The chemical problem at this site on MraZ, a transcriptional regulator from Opitutaceae, was to cover hydrophobic side chains while also accommodating the lysines, aspartates and backbone polar groups around them. All structures and binding changes described here came from computation, with nothing measured at the bench.

Target sequence: MTPQGTAVYSGEYRHALDDKNRLTIPSPWRTPAAIGVSFLAVPQHDDEGNRFIAVLTPAKVASIHAKSDQIPISNVKGRQALARFFSKSKDFSYDKQGRAAISPDHCEHAGITRDAVLVGSMDNFFIYSPETWARISKPEADDNSVLAQLGI

Starting 90-residue minibinder: SAAPSLAERLRRVLSDEQWAYIRREGGDAGDMSQAAFRVLAQGDDEDDAEVLQELLRFDVQSDFRSPRAQLRLARRIERVVQRRIERARQ

Predicted starting complex, target first:
Amino acid sequence: MTPQGTAVYSGEYRHALDDKNRLTIPSPWRTPAAIGVSFLAVPQHDDEGNRFIAVLTPAKVASIHAKSDQIPISNVKGRQALARFFSKSKDFSYDKQGRAAISPDHCEHAGITRDAVLVGSMDNFFIYSPETWARISKPEADDNSVLAQLGI
Amino acid sequence: SAAPSLAERLRRVLSDEQWAYIRREGGDAGDMSQAAFRVLAQGDDEDDAEVLQELLRFDVQSDFRSPRAQLRLARRIERVVQRRIERARQ
């Protein structure tokens, strides 16, 4: 089976925001066909409360949309949870030079002022402040053999 | 090395009865996490909605969710399913 040319998001890249609040998307993550394509930037937090931006591909968005169709209109609480999850999401796209604007609200959410760290997650990528990524990228303190046995 | 999926963690947490419930009510298509999503989507209480939101977070963040967080999510799903089984027996 031949891959369809979907970019694989791996690695860690640090970029400064320019004077128009734009980041440069790493060249390995770009394709000519994806210039101007709408990704979805979603403010997120992890289980320790660290804040970041998840940048979802169109394929990931379509996958989530298909799941949301399974929430019947009678499930008011479930539909509200979906709405809350996406309430602060914004379009995210890069231009021919690989630059993508980040909204001021997302910068505030993630604590991004001048520099951002872009981190690949295979299907998607995440945008962190350098301070947050430095805290997260340390080896996990609760990595123990019991959880590893259950997870491996 | 690949990290275990939520579906694999659910297999370790769920009893055979709970597993069978999810497969029956959530369908045979897809992995266990997808079937669990379908079961939760059909509910209407606050606990169901909170777990649905966590499943969406997991879907977005899967490679970065810690093993402890994945286990906590699996346990929350187990508790919702157990309550559904108990109510169905009344």

The binder met the target mainly through helices 3 and 4 and their neighboring loops. Each candidate was compared with the baseline, meaning the best design up to then. Substituted residues are always the binder's, and the partners they touch are the target's.

The first candidate combined Q53F and R57T in helix 4. Gln53 had only grazed the target, while Arg57 had a salt bridge to Asp47, a hydrogen bond to the His45 backbone and packing against Phe85. The pair made predicted binding weaker. Phe53 lay against Ala81 and Phe85, but Thr57 kept only Phe85 and the pose shifted. The added packing apparently did not repay the lost polar contacts.

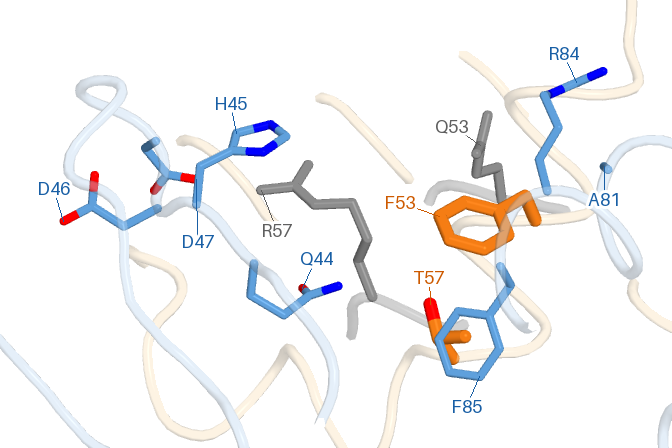
R57T and Q53F near target His45, Asp47, Ala81 and Phe85, with old side chains gray, new ones orange and target residues blue. Throughout, dashed lines are the polar contacts of just the one model drawn; a bond that most other predictions lack is treated as absent in the text.

Next came D59K, D63V and R65E. Asp59 in helix 4 had paired with Lys60 and Lys67, and in the following loop Asp63 had brushed Met122 and Arg65 had paired with Asp47. With these in place, the binder was predicted to bind far more loosely. No reliable pose emerged. Both charge reversals would have put like charges together, a plausible cause.

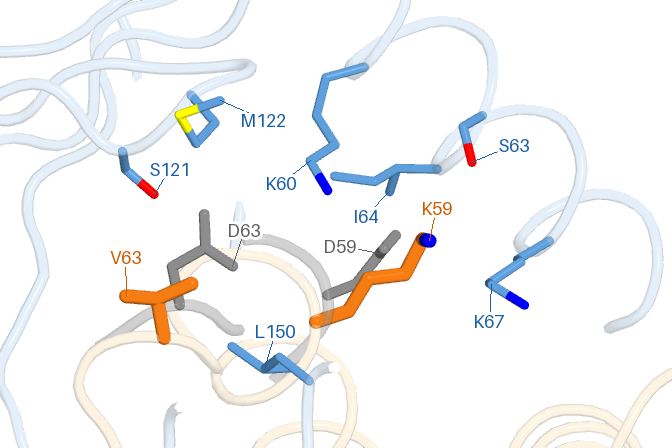
D59K and D63V with target Lys60, Lys67 and Met122.

R12I and F37V changed a helix 1 arginine that scarcely reached Ile152 and a helix 3 ring resting on Lys67 and Ile71. The prediction was that this variant might well bind less tightly than the baseline. Ile12 found Leu150, but Val37 lost Ile71, suggesting that valine was too short to cover the ring's patch.

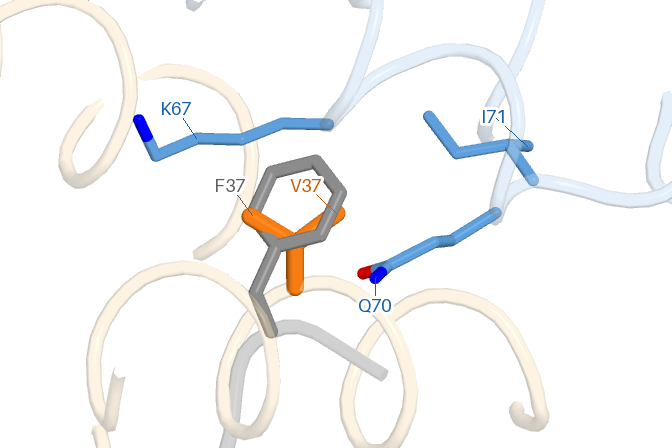
F37V with target Lys67, Gln70 and Ile71.

Another candidate joined R9E and R12S, at helix 1 positions with little or no contact, to R57F, replacing the arginine that held His45, Asp47 and Phe85. Together they weakened modelled binding. Phe57 packed on Ile64 and Phe85, but the pose moved and the binder's Asp59 let go of Lys60. As with threonine, losing the arginine's polar contacts may have unsettled helix 4.

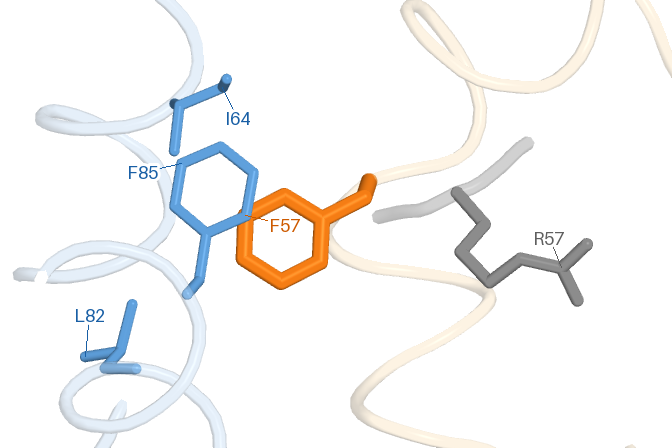
R57F with target Ile64, Leu82 and Phe85, the old binder overlaid on the new pose.

D45R, E46D and R65Q were tried together. Asp45, in a loop, had barely reached Lys77, Glu46 in helix 4 had formed a salt bridge with it, and Arg65 had one with Asp47. Once these were adopted, the binder was predicted to bind more tightly, and this became the baseline. Asp46 kept the bridge and also packed against Lys77, while the binder's Gln53 gained packing and a backbone hydrogen bond at Ala81. The shorter acid may have seated the helix closer, though it was never tested separately. Arg45 remained marginal and Gln65 had no lasting partner, so the Arg65 bridge seemed dispensable.

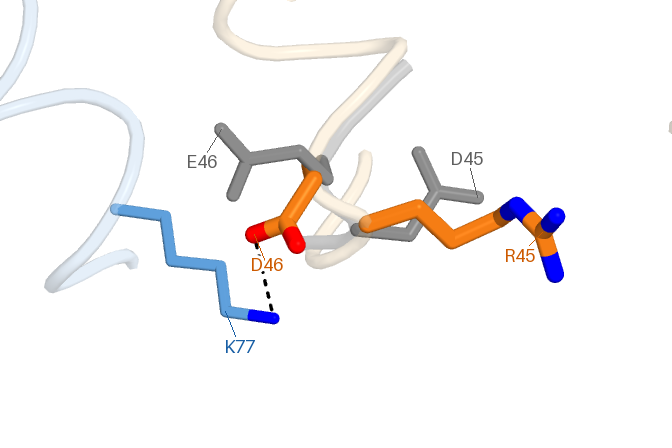
E46D and D45R beside target Lys77.

R9N and Q61L followed. Arg9 had skimmed Ile152, whereas Gln61 in helix 4 had hydrogen-bonded to Gln44 and the His45 backbone while resting on Phe52. By prediction, this variant stood to bind far less tightly than the baseline. Asn9 had no steady contact, and Leu61 kept only Phe52. Leucine is about the size of glutamine but has no amide, so the missing hydrogen bonds were the likely cost.

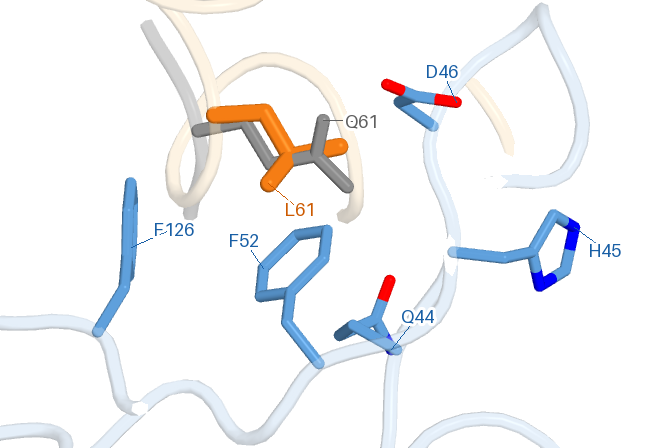
Q61L with target Gln44, His45 and Phe52.

A49H and Q61T altered that same glutamine and a helix 4 alanine lying against Lys77. They made computed binding much weaker. His49 gained hydrogen bonds to Asn75 and the Gly78 backbone, but Thr61 merely packed on Gln44 and Phe52, and the binder's Phe64 slipped off Val119 and Ser121. Threonine, though polar, was probably too short to stand in for the amide.

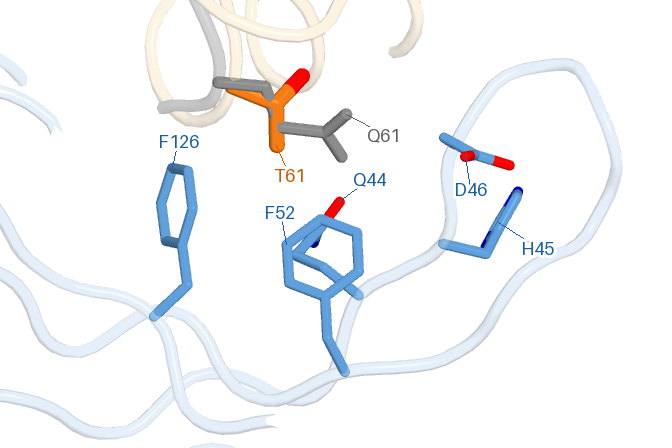
Q61T with target Gln44, His45 and Phe52.

G43W and Q53N replaced a loop glycine whose backbone bonded to Asn75 and the glutamine that now engaged Ala81. Carrying both, the binder was expected to hold the target more loosely. Trp43 kept the backbone bond without adding packing, and Asn53 hardly reached Ala81 or Phe85. Shortening the amide side chain by one carbon plausibly cost the hydrogen bond.

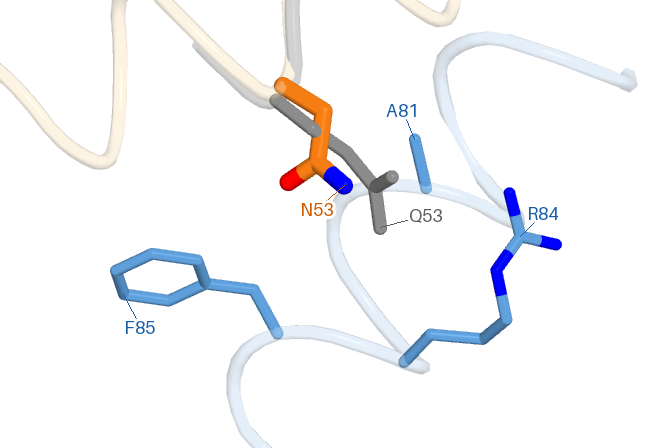
Q53N with target Ala81, Arg84 and Phe85.

The next candidate carried A41L, D44L and A49Q. Ala41 in helix 3 had touched Ile71 and bonded to Asn75 through the backbone, loop residue Asp44 had grazed Asn75 and Lys77, and Ala49 had rested on Lys77. The model suggested a looser hold than the baseline's. Leu41 found no new partner, Leu44 packed on Lys77, and Gln49 left that lysine to bond with Arg84. The binder's Gly43 lost its bond to Asn75, so the added bulk may have displaced the loop.

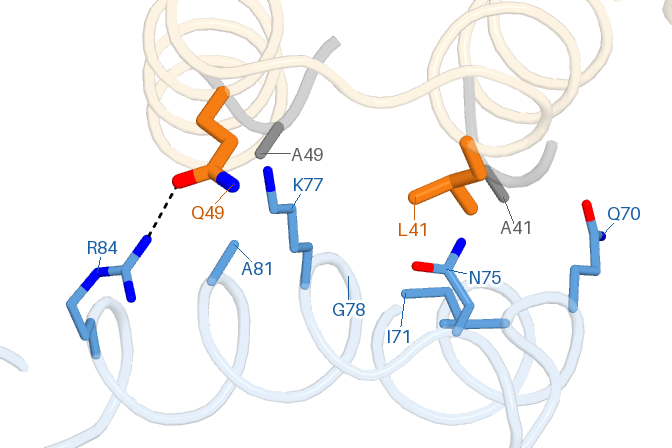
A41L and A49Q with target Ile71, Asn75, Lys77 and Arg84.

Q53D, F64R and A69Q came next. Gln53 had held Ala81, loop residue Phe64 had nestled among Val119, Ser121, Phe126 and Trp133, and Ala69 in helix 5 had touched Asp47. The set sharply weakened predicted binding. Asp53 barely reached Ala81, while Gln69 bonded to Asp47. Arg64 bonded to the Gly120 backbone and kept both aromatic partners, but lost Val119 and Ser121. A charge in this largely nonpolar pocket was probably expensive.

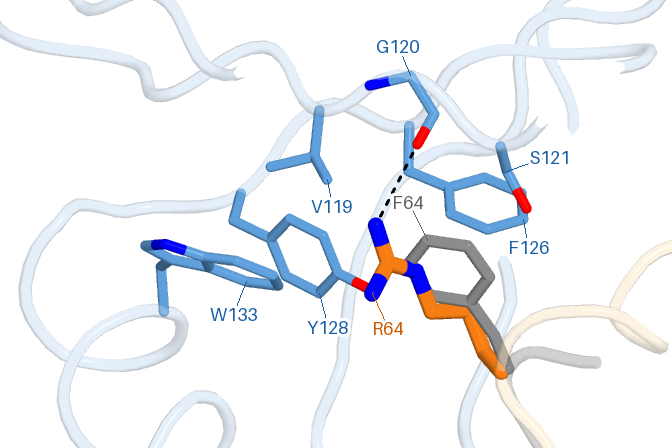
F64R with target Val119, Gly120, Ser121, Phe126 and Trp133.

R12K, L52Y and L56M changed the peripheral Arg12 and two helix 4 leucines. Leu52 had skimmed Ile71 and Gly78, and Leu56 had packed on Leu82 and Phe85. With all three, the modelled binder held on far more loosely. Lys12 had no stable partner, Tyr52 took up Ile71 as the binder's Phe37 lost it, and Met56 lay on Ile64, Phe85 and Phe86 but left Leu82. A poorer fit was possible, but the contacts did not explain so large a drop.

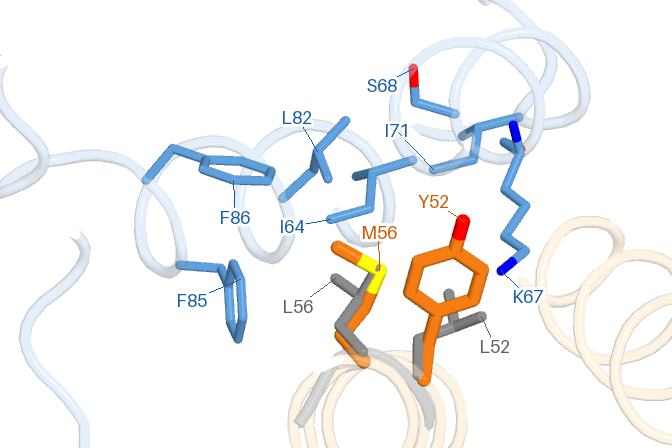
L56M and L52Y with target Ile64, Ile71, Leu82, Phe85 and Phe86.

D46S and A69V replaced the aspartate paired with Lys77 and the alanine against Asp47. This variant was computed to bind less tightly than the baseline. Ser46 offered Lys77 only a neutral hydrogen bond, and Val69 still touched Asp47. The binder also lost hydrogen bonds from Gln53 to Ala81 and from Ser66 to Asp47. Giving up the charge pair likely contributed.

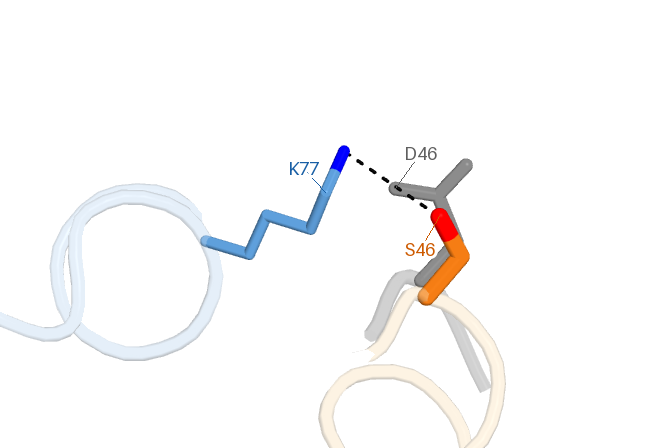
D46S beside target Lys77.

A41Y was paired with D59E. Ala41 had contacted Ile71 and Asn75, and Asp59 had bridged Lys60 and Lys67. These substitutions made predicted binding stronger and were carried into the baseline. Tyr41 spread across Ser68, Gln70, Ile71 and Pro72, hydrogen-bonded to the Ser68 backbone and retained the Asn75 bond. Glu59 gave up the Lys60 salt bridge but kept its backbone bond there and the Lys67 bridge, and added packing on Ile64. Tyrosine's broad ring and hydroxyl seemed to suit this stretch in a way leucine had not, though the longer acid may share the credit.

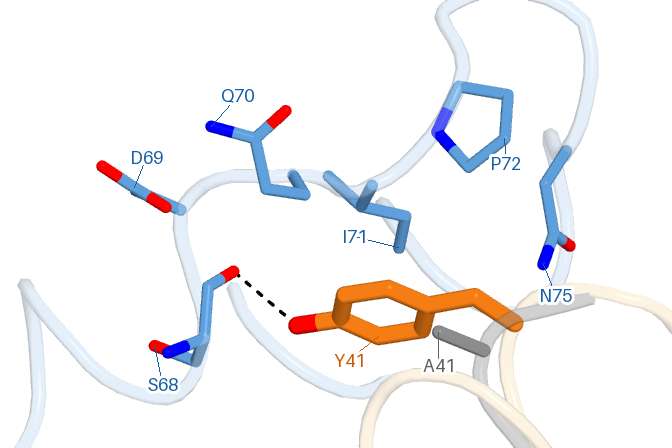
A41Y with target Ser68, Gln70, Ile71, Pro72 and Asn75.

R45E, L56A and E59P followed. Arg45 had hardly touched Lys77, Leu56 now covered Leu82, Phe85 and Phe86, and Glu59 engaged Lys60, Ile64 and Lys67. With these changes, the binder was expected to bind much more loosely. The model could not place it confidently. Alanine would have left the hydrophobic patch underfilled, and proline would have removed a charge and strained helix 4.

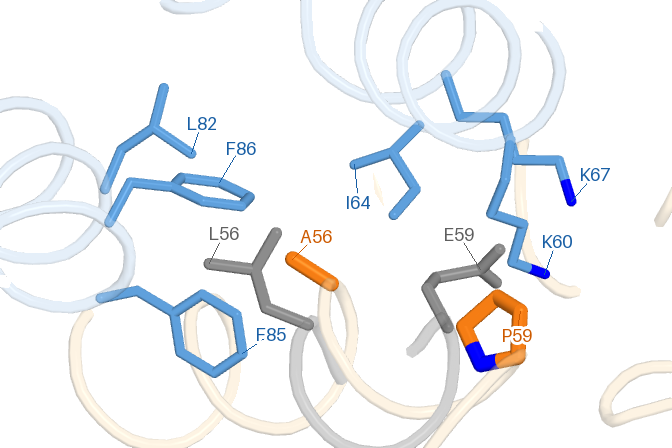
L56A and E59P with target Lys60, Lys67, Leu82, Phe85 and Phe86, the variant overlaid on the earlier design's pose.

Another candidate combined R57G, E59L and A69V. Arg57 by now only packed on Phe85, Glu59 paired with Lys67, and Ala69 touched Asp47. Its predicted grip fell far short of the baseline's. There was no dependable pose to inspect, but glycine tends to destabilize helices, and leucine could not have complemented the lysine's charge.

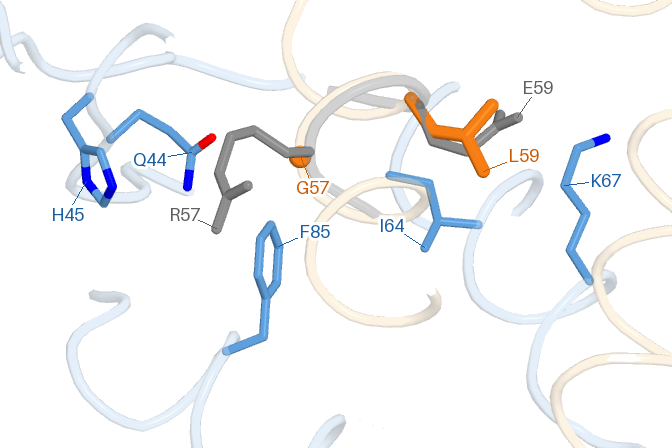
E59L and R57G with target Ile64, Lys67 and Phe85.

A49T and S66N changed the alanine on Lys77 and a loop serine hydrogen-bonded to Asp47. They weakened computed binding greatly. Thr49 only brushed Lys77 and Ala81, Asn66 had no steady partner, and helix 3 lost contacts with Lys67 and Ser68. Both small residues may have allowed a close approach that their replacements disturbed.

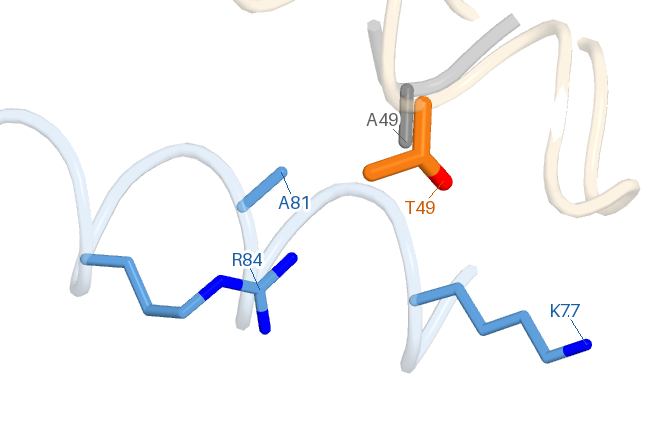
A49T with target Lys77, Ala81 and Arg84.

S33W, A49Y and Q53Y put aromatics where Ser33 in helix 3 had touched Lys67, Ala49 had touched Lys77 and Gln53 had held Ala81. So modified, the binder was predicted to bind far more loosely. Trp33 stayed on Lys67, and both new tyrosines packed on Ala81 and bonded to Arg84. However, the binder's Tyr41 lost Ser68 and Pro72, suggesting that bulk on one part of the interface had pried another away.

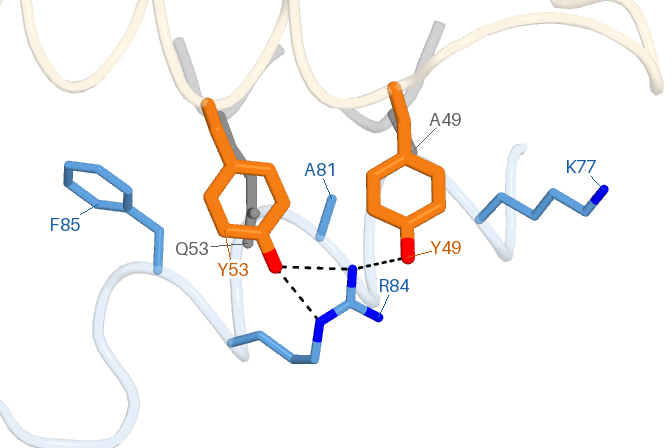
Q53Y and A49Y with target Lys77, Ala81, Arg84 and Phe85.

F37W and A49N enlarged the ring lying on Lys67 and Ser68 and the alanine on Lys77. The prediction put this variant well below the baseline in binding strength. Both new residues kept their partners, but the binder's Ser33 and Gln34 lost Lys67, and Tyr41 lost packing on Ser68. Either larger side chain might have nudged helix 3 off its seat.

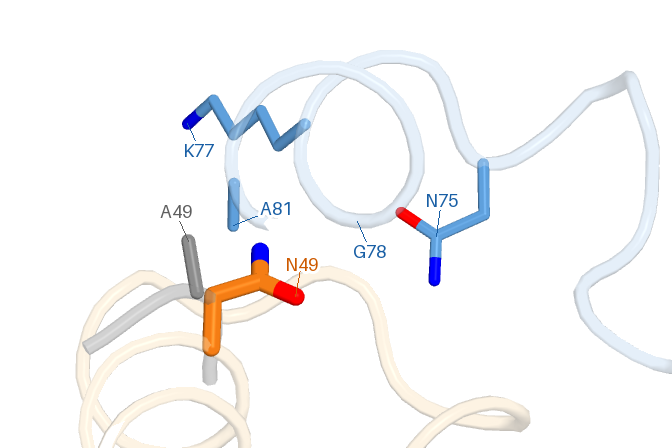
F37W and A49N were modelled together, with A49N shown beside target Asn75, Lys77, Gly78 and Ala81.

The best design overall carried A41Y, D45R, E46D, D59E and R65Q. It had a confidently modelled interface and was predicted to bind far better than the start.

Final sequence: SAAPSLAERLRRVLSDEQWAYIRREGGDAGDMSQAAFRVLYQGDRDDDAEVLQELLRFEVQSDFQSPRAQLRLARRIERVVQRRIERARQ

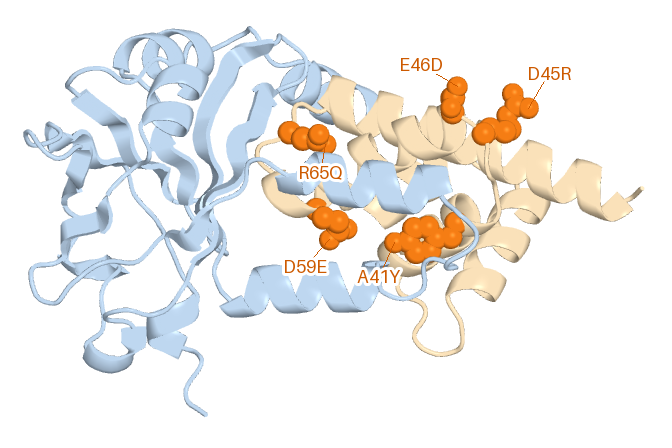
The final complex, with the target pale blue, the binder pale orange and side chains that differ from the start as orange spheres.

Since substitutions always came in groups, the preferences at single positions remained inferences. For packing, the predictions favored binder Leu56 on the target's Leu82, Phe85 and Phe86, with binder Val60 alongside, and Phe64 in the pocket of target Val119, Phe126 and Trp133. In helix 3 they favored Phe37 over smaller or larger replacements, and Tyr41 across the target's Ser68 to Pro72 stretch.

Among polar contacts, they favored acids at binder positions 46 and 59, facing target Lys77 and Lys67. Glutamine's reach and amide were preferred at 61, for target Gln44 and the His45 backbone, and at 53, for the Ala81 backbone. Arg57 and Ser66 were best left in the binder, as was Ala49, since every candidate that enlarged it fared worse. The predictions argued against positive charge facing the target's lysines, charge in the aromatic pocket, glycine or proline in place of helix 4 contact residues, and bulk that gained local contacts while loosening those elsewhere.